The target is a Transposase Tnp1/En/Spm-like domain-containing protein from Triticeae: MRKSRENMDGNLTRVHKQSTQDKSVVHVSSKQKRSPSMEVGTKVILKSSVYPNKRHVAHASILGCNSKKMVGGVELGRQFIEVQVDQPIEECELLVRERENCRTIGDTFTSGLTIAWPSSCVD

The starting design is a 68-residue minibinder: NYSYEWLSEEDKIIISRAREQQKILSEMQIEVENNKSLSKEEKRRIQKRIALMSYDLAEIEDEIIDAN

A model of the two together, with the target as the first chain:
């Protein structure tokens, strides 16, 4: 688990010290609003990783958030998600993590390669 | 901001320094954006490198939280 949290929300669990507390402090509720999910296939909009992080640069689909998966020769990590670009918006936008012969959003769309994108720059 | 009261004092200091460095990097992003001597392409390249450093710092905090 991640003690910090799944939709970045820092919930729990695992095995903290065994203070035998009941697992009562989980903020479970059916009233949770769905955030951008890490579920495979979710459609998202990528935002630029360049300040002020507002420009939309691509439509993409989430492929996963496994922090140990290698994408482009680098572990994804917890700050990134793996995506497939479905349609560029800003073809010349530089990739945050380049791979192989892809330097821009347009390059990765043309090649069909997946990329790592910062999870904080996803709508 | 999260206090993470169960963490060791050493880990709290590491997280605090990583957060302080991320704030400095955010200020540098603004300085680069406002630098009239840089082309648009130069700004994008520099700001991408600054962003990568900030993501590396955020990963340090997440690794510490995961270990505890």
């Amino acid at each position: 688990m991640r003690k910090s949290r799944e939709n970045m929300d820092g919930n729990l669990t695992r095995v903290h010290k065994q203070s035998t507390q009941d697992k009562s402090v989980v903020h479970v509720s059916s009233k949770q609003k769905r955030s951008p999910s890490m579920e495979v296939g979710t459609k998202v909009i990528l935002k630029s990783s360049v300040y002020p992080n507002k420009r939309h640069v691509a439509h993409a689909s989430i492929l996963g958030c496994n922090s140990k998966k290698m994408v482009g020769g680098v572990e994804l990590g917890r700050q990134f998600i793996e995506v497939q670009v479905d349609q560029p918006i800003e073809e010349c936008e530089l990739l945050v993590r380049e791979r192989e012969n892809c330097r821009t959003i347009g390059d990765t769309f043309t090649s069909g390669l997946t990329i790592a994108w910062p999870s904080s720059c996803v709508d | 901001n999260y206090s993470y009261e169960w963490l060791s004092e050493e880990d709290k200091i590491i997280i605090s320094r990583a957060r302080e460095q991320q704030k400095i990097l955010s200020e540098m992003q603004i300085e680069v954006e406002n630098n009239k001597s840089l082309s648009k392409e130069e700004k994008r390249r520099i700001q991408k490198r600054i962003a990568l450093m900030s993501y590396d710092l955020a990963e340090i905090e997440d690794e510490i939280i995961d270990a505890n």

The site consists mostly of target loops. At one end, target Val50 and Tyr51 meet both binder helices. The binder's second helix then runs past target Val96, Phe80 and Pro118 to a polar stretch around Arg78 and Gln79. All structures and binding outcomes here are predicted, and none has been measured.

The first design makes the replacement p.Glu33Tyr in the binder's first helix, where the glutamate rests against target Tyr51. Predicted affinity rises. Tyr33 keeps that contact and also reaches target Pro52, probably because an aromatic ring offers these two cyclic side chains a broader surface. The replacement is carried forward.

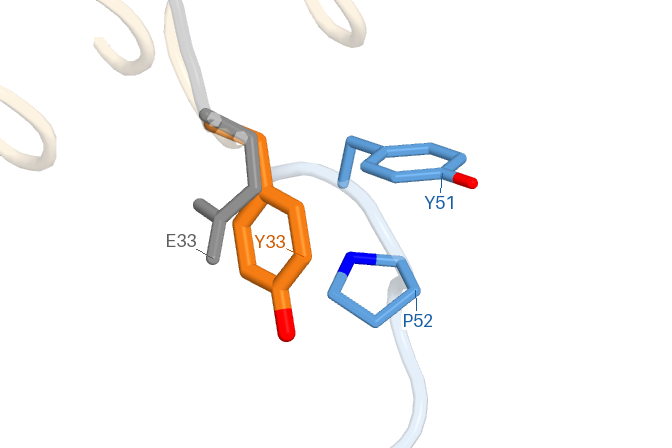
The replacement p.Glu33Tyr beside target Tyr51 and Pro52, with the old side chain gray, the new one orange and target residues blue. Dashes in these pictures mark polar contacts in a single prediction; some don't hold up in repeat predictions, and the text doesn't count them.

Next comes p.Gln47Trp in the second helix. The glutamine lies against target Val50 and hydrogen-bonds to the backbone of target Tyr51. Compared with the best design so far, this one is strongly disfavored by the calculation. No reliable binding geometry emerges, so I can only infer that the bulky indole fits poorly where a slim amide meets the backbone.

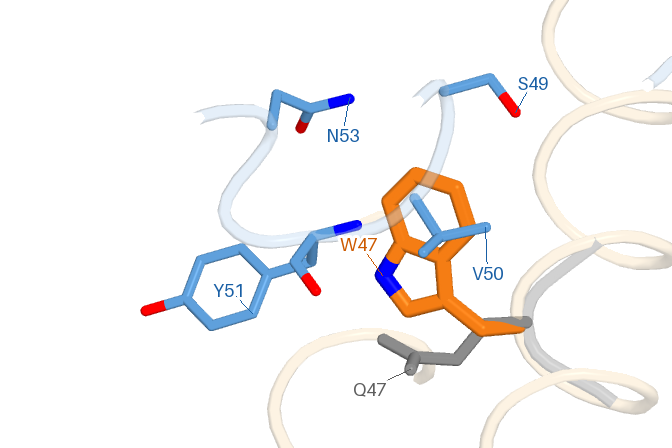
The replacement p.Gln47Trp laid onto the earlier pose, near target Ser49, Val50, Tyr51 and Asn53.

Another design combines p.Tyr55Arg and p.Ala58Thr. Binder Tyr55 sits against target Phe80, Val96 and Pro118, while Ala58, a turn along the helix, touches target Gln79. Predicted affinity falls sharply, and the binder cannot be placed with confidence. A charge on a hydrophobic patch is a plausible cause, but so is crowding by the branched threonine.

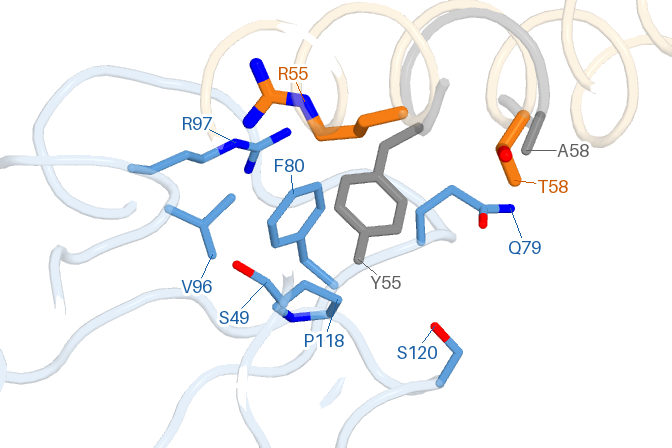
The replacements p.Tyr55Arg and p.Ala58Thr on the earlier pose, with target residues including Gln79, Phe80, Val96 and Pro118.

The pair p.Gln47Glu and p.Glu63Gln alters the glutamine that meets target Val50 and Tyr51, plus a second-helix glutamate that grazes target Arg78. It is predicted to weaken binding greatly. In a shifted pose, Glu47 still touches Val50 but lacks the hydrogen bond to the Tyr51 backbone, and Gln63 has no consistent partner. Glutamate cannot donate a hydrogen bond as glutamine can, which may explain the result, although neither replacement is tested alone.

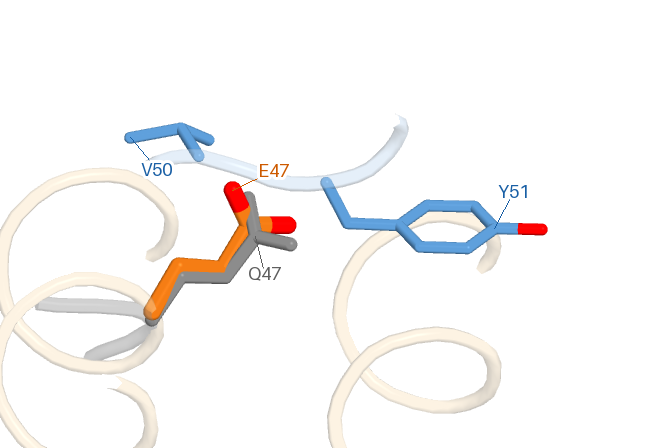
The replacement p.Gln47Glu beside target Val50 and Tyr51.

With p.Arg44Gly, the second helix gives up a positive charge that sits close to target Arg55. The change is predicted to be tolerated, with no real gain, so Arg44 stays. The pose shifts, and Gly44 only brushes target Val50 and Leu94. Perhaps the repulsion is minor, or its relief is offset by glycine's poor helix propensity.

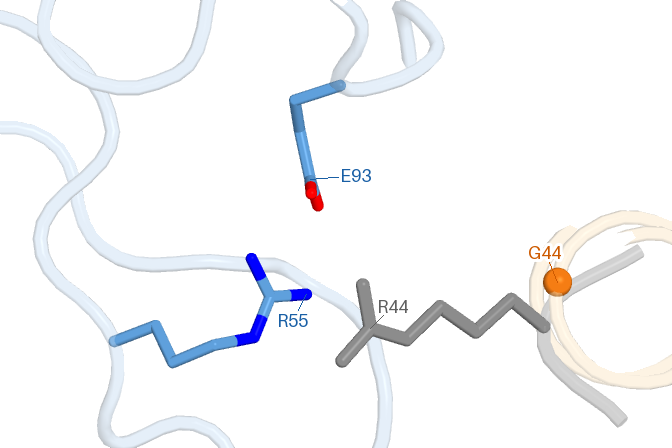
The replacement p.Arg44Gly near target Arg55 and Glu93.

The same arginine changes in a design pairing p.Arg44Asn with p.Ile30Trp, where the first-helix isoleucine leans on target Tyr51. The calculation heavily disfavors the combination. Trp30 still contacts Tyr51, and Asn44 skims target Val50 and Leu94. However, the binder moves, and its Lys48 trades target Leu95, Val96 and Glu98 for Ser49, Val50 and Glu93. Since losing Arg44 is tolerated with glycine, I suspect the large tryptophan, though asparagine may contribute.

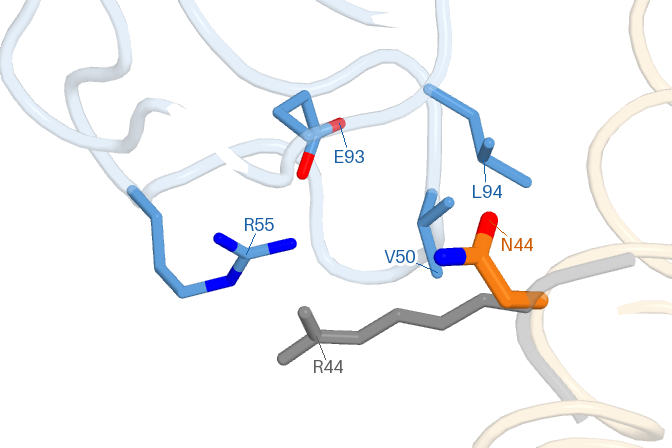
The replacement p.Arg44Asn among target Val50, Arg55, Glu93 and Leu94.

On its own, p.Ile30Thr changes that isoleucine against target Tyr51. It is predicted to weaken binding. The pose shifts and Thr30 hardly reaches the ring, suggesting that a smaller, more polar side chain supplies too little hydrophobic surface.

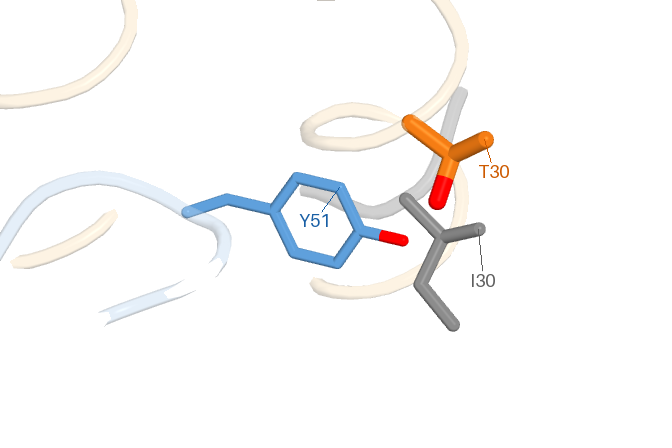
The replacement p.Ile30Thr beside target Tyr51.

In the second helix, p.Leu52Phe replaces a leucine nestled against target Val96. Predicted affinity falls steeply. There is no trustworthy pose to inspect, but a larger, flat ring may not fit the space that leucine occupies, even though both are hydrophobic.

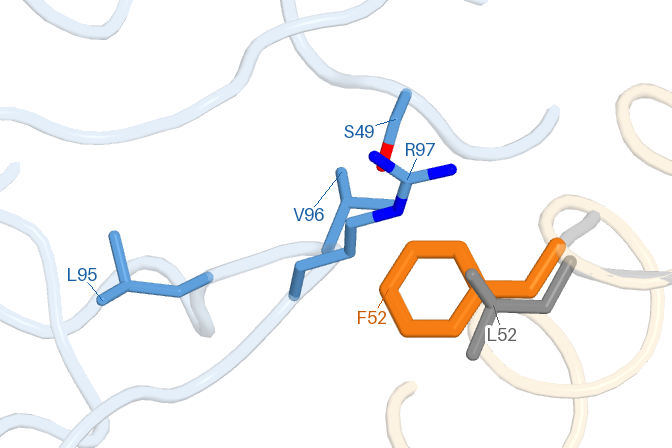
The replacement p.Leu52Phe on the earlier pose, near target Ser49, Leu95, Val96 and Arg97.

The replacement p.Glu31Met affects a first-helix residue with no persistent target contact. Predicted affinity is essentially unchanged, and the glutamate is retained. Although the pose shifts, Met31 finds no partner either, as expected for a position outside the interface.

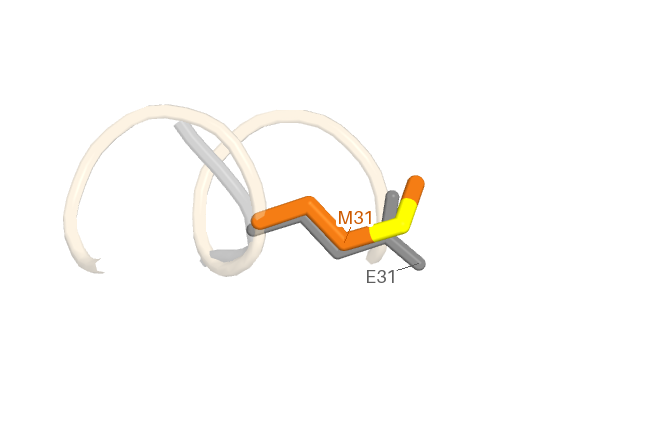
The replacement p.Glu31Met, with no target residue near enough to draw.

At the polar end of the site, p.Glu59Gln changes a second-helix glutamate that touches target Gly77, hydrogen-bonds to the backbone of target Arg78 and forms a salt bridge with its side chain. The calculation rates it about level with the best design so far, which stands. In the shifted pose, Gln59 makes only glancing contact with target Gly77, Gln79 and Arg97. The lost interactions apparently add little net benefit, as often happens when water competes for polar groups.

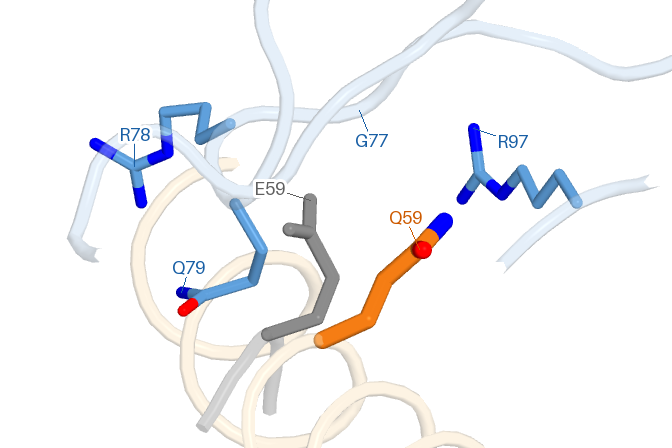
The replacement p.Glu59Gln near target Gly77, Arg78, Gln79 and Arg97.

Back in the first helix, p.Tyr33Arg exchanges the ring that lies on target Tyr51 and Pro52. This is predicted to be very damaging. Arg33 touches both residues and even adds a hydrogen bond to the Tyr51 backbone, but the binder adopts a different pose. A flexible, charged chain seems a poor substitute for an aromatic face here.

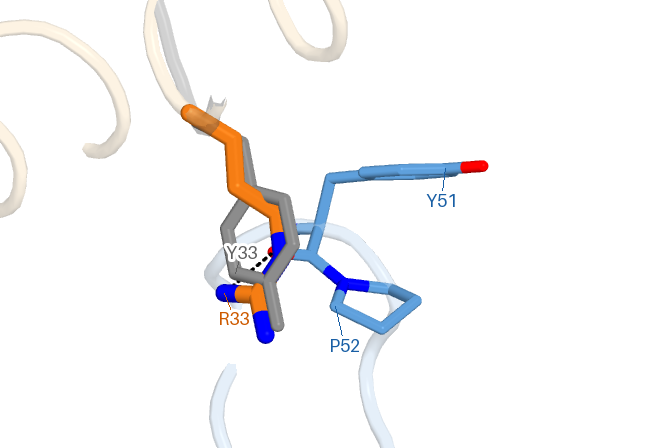
The replacement p.Tyr33Arg beside target Tyr51 and Pro52.

Combining p.Ile30Val with p.Tyr33Glu changes two binder neighbors of target Tyr51, the second of which also covers Pro52. Predicted affinity falls. Both new residues touch Tyr51 in a shifted pose, but the Pro52 contact is gone. Undoing the earlier tyrosine gain could be enough to account for this, leaving valine's effect unclear.

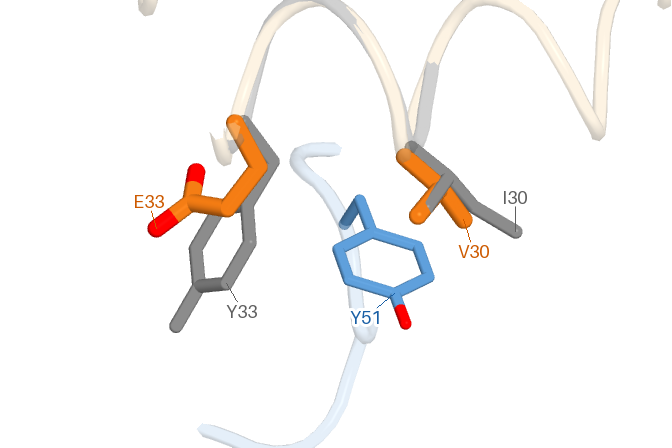
The replacements p.Tyr33Glu and p.Ile30Val around target Tyr51.

In the binder's N-terminal loop, p.Tyr2Phe removes a hydroxyl. Tyr2 contacts target Ser19, Thr20 and Gln21, outside the main site, and hydrogen-bonds to the backbone of the latter two. The replacement is predicted to be advantageous and joins Tyr33 in the best design so far. The pose shifts and Phe2 has no lasting target contact, so the contacts do not explain the gain.

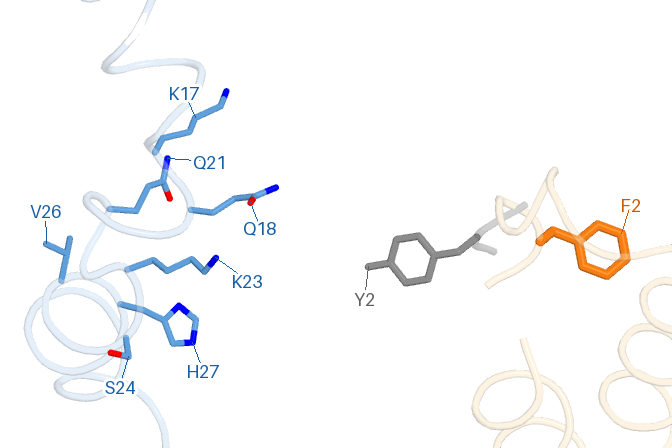
The replacement p.Tyr2Phe with target residues including Lys17, Gln18, Gln21 and Lys23.

On that background, p.Glu59Met replaces the glutamate, which now touches target Gly77 and hydrogen-bonds to the Arg78 backbone. The design is disfavored by the calculation. Met59 merely grazes target Arg97, and as the binder shifts, its Asp66 stops resting on target Arg78. Given that glutamine is tolerated, polarity may matter more than charge at this position.

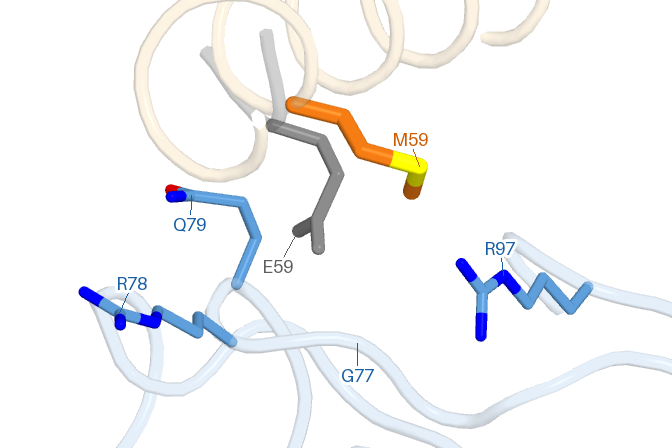
The replacement p.Glu59Met near target Gly77, Arg78, Gln79 and Arg97.

A design with p.Tyr33Trp and p.Ala58Asn enlarges both the ring on target Tyr51 and Pro52 and the small residue against target Gln79. It is predicted to weaken binding severely, and no dependable pose results. Either side chain could be too big for its space. Both designs that change Ala58 fare badly, but each carries a second replacement.

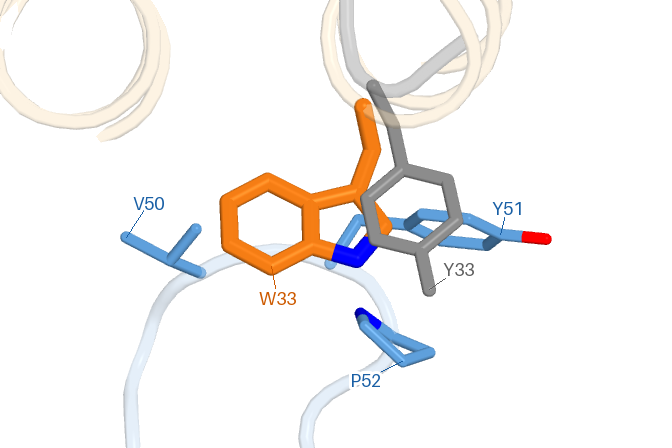
The replacement p.Tyr33Trp on the earlier pose, beside target Val50, Tyr51 and Pro52.

The pair p.Glu5Lys and p.Ser26Glu changes residues in the N-terminal loop and first helix, neither in regular contact with the target. Predicted affinity rises, and both are kept. The new side chains also stay off the target, but the pose adjusts: binder Gln29 gains a hydrogen bond to the target Tyr51 backbone, Tyr55 reaches target Gln79, and Glu59 settles against target Arg78. The benefit looks indirect and cannot be assigned to either replacement alone.

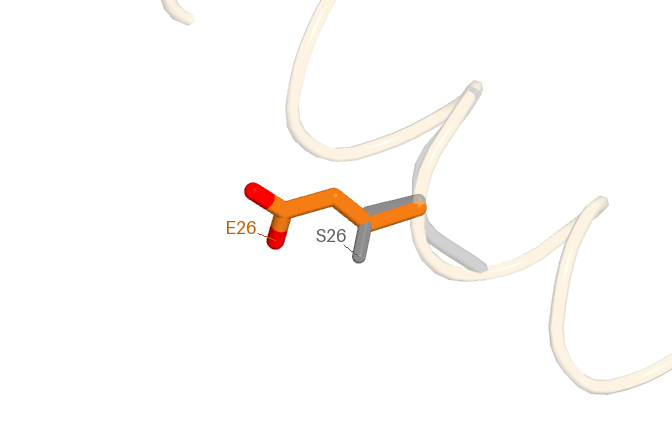
The replacement p.Ser26Glu, with no target residue near enough to draw.

The best design overall carries p.Tyr2Phe, p.Glu5Lys, p.Ser26Glu and p.Glu33Tyr. The calculation strongly favors it over the start and models its interface with confidence. Its sequence is: NFSYKWLSEEDKIIISRAREQQKILEEMQIEVYNNKSLSKEEKRRIQKRIALMSYDLAEIEDEIIDAN

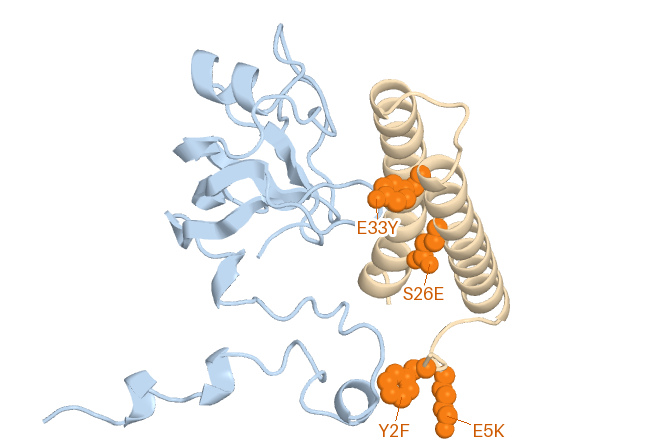
The final complex, with the target pale blue, the binder pale orange and side chains that differ from the start as orange spheres.

For this target, the predictions favor a binder that surrounds target Tyr51 with a hydrophobic isoleucine at position 30, a tyrosine at 33 that also covers target Pro52, and glutamines at 29 and 47 that hydrogen-bond to the backbone. In the middle, they favor keeping binder Leu52 and Tyr55 on the hydrophobic patch around target Val96, with Lys48 paired to target Glu98. Near target Arg78 and Gln79, binder position 59 does best with a polar side chain. The best model also keeps a small Ala58 and acidic Asp62 and Asp66 there, though these, like Gln29, Lys48 and Tyr55, are not tested individually.

The calculation disfavors bulky rings at binder positions 47 and 52, a charged residue at 33, threonine at 30 and methionine at 59. Paired replacements also suggest caution with a charge at 47 or 55 and extra bulk at 30, 33 or 58.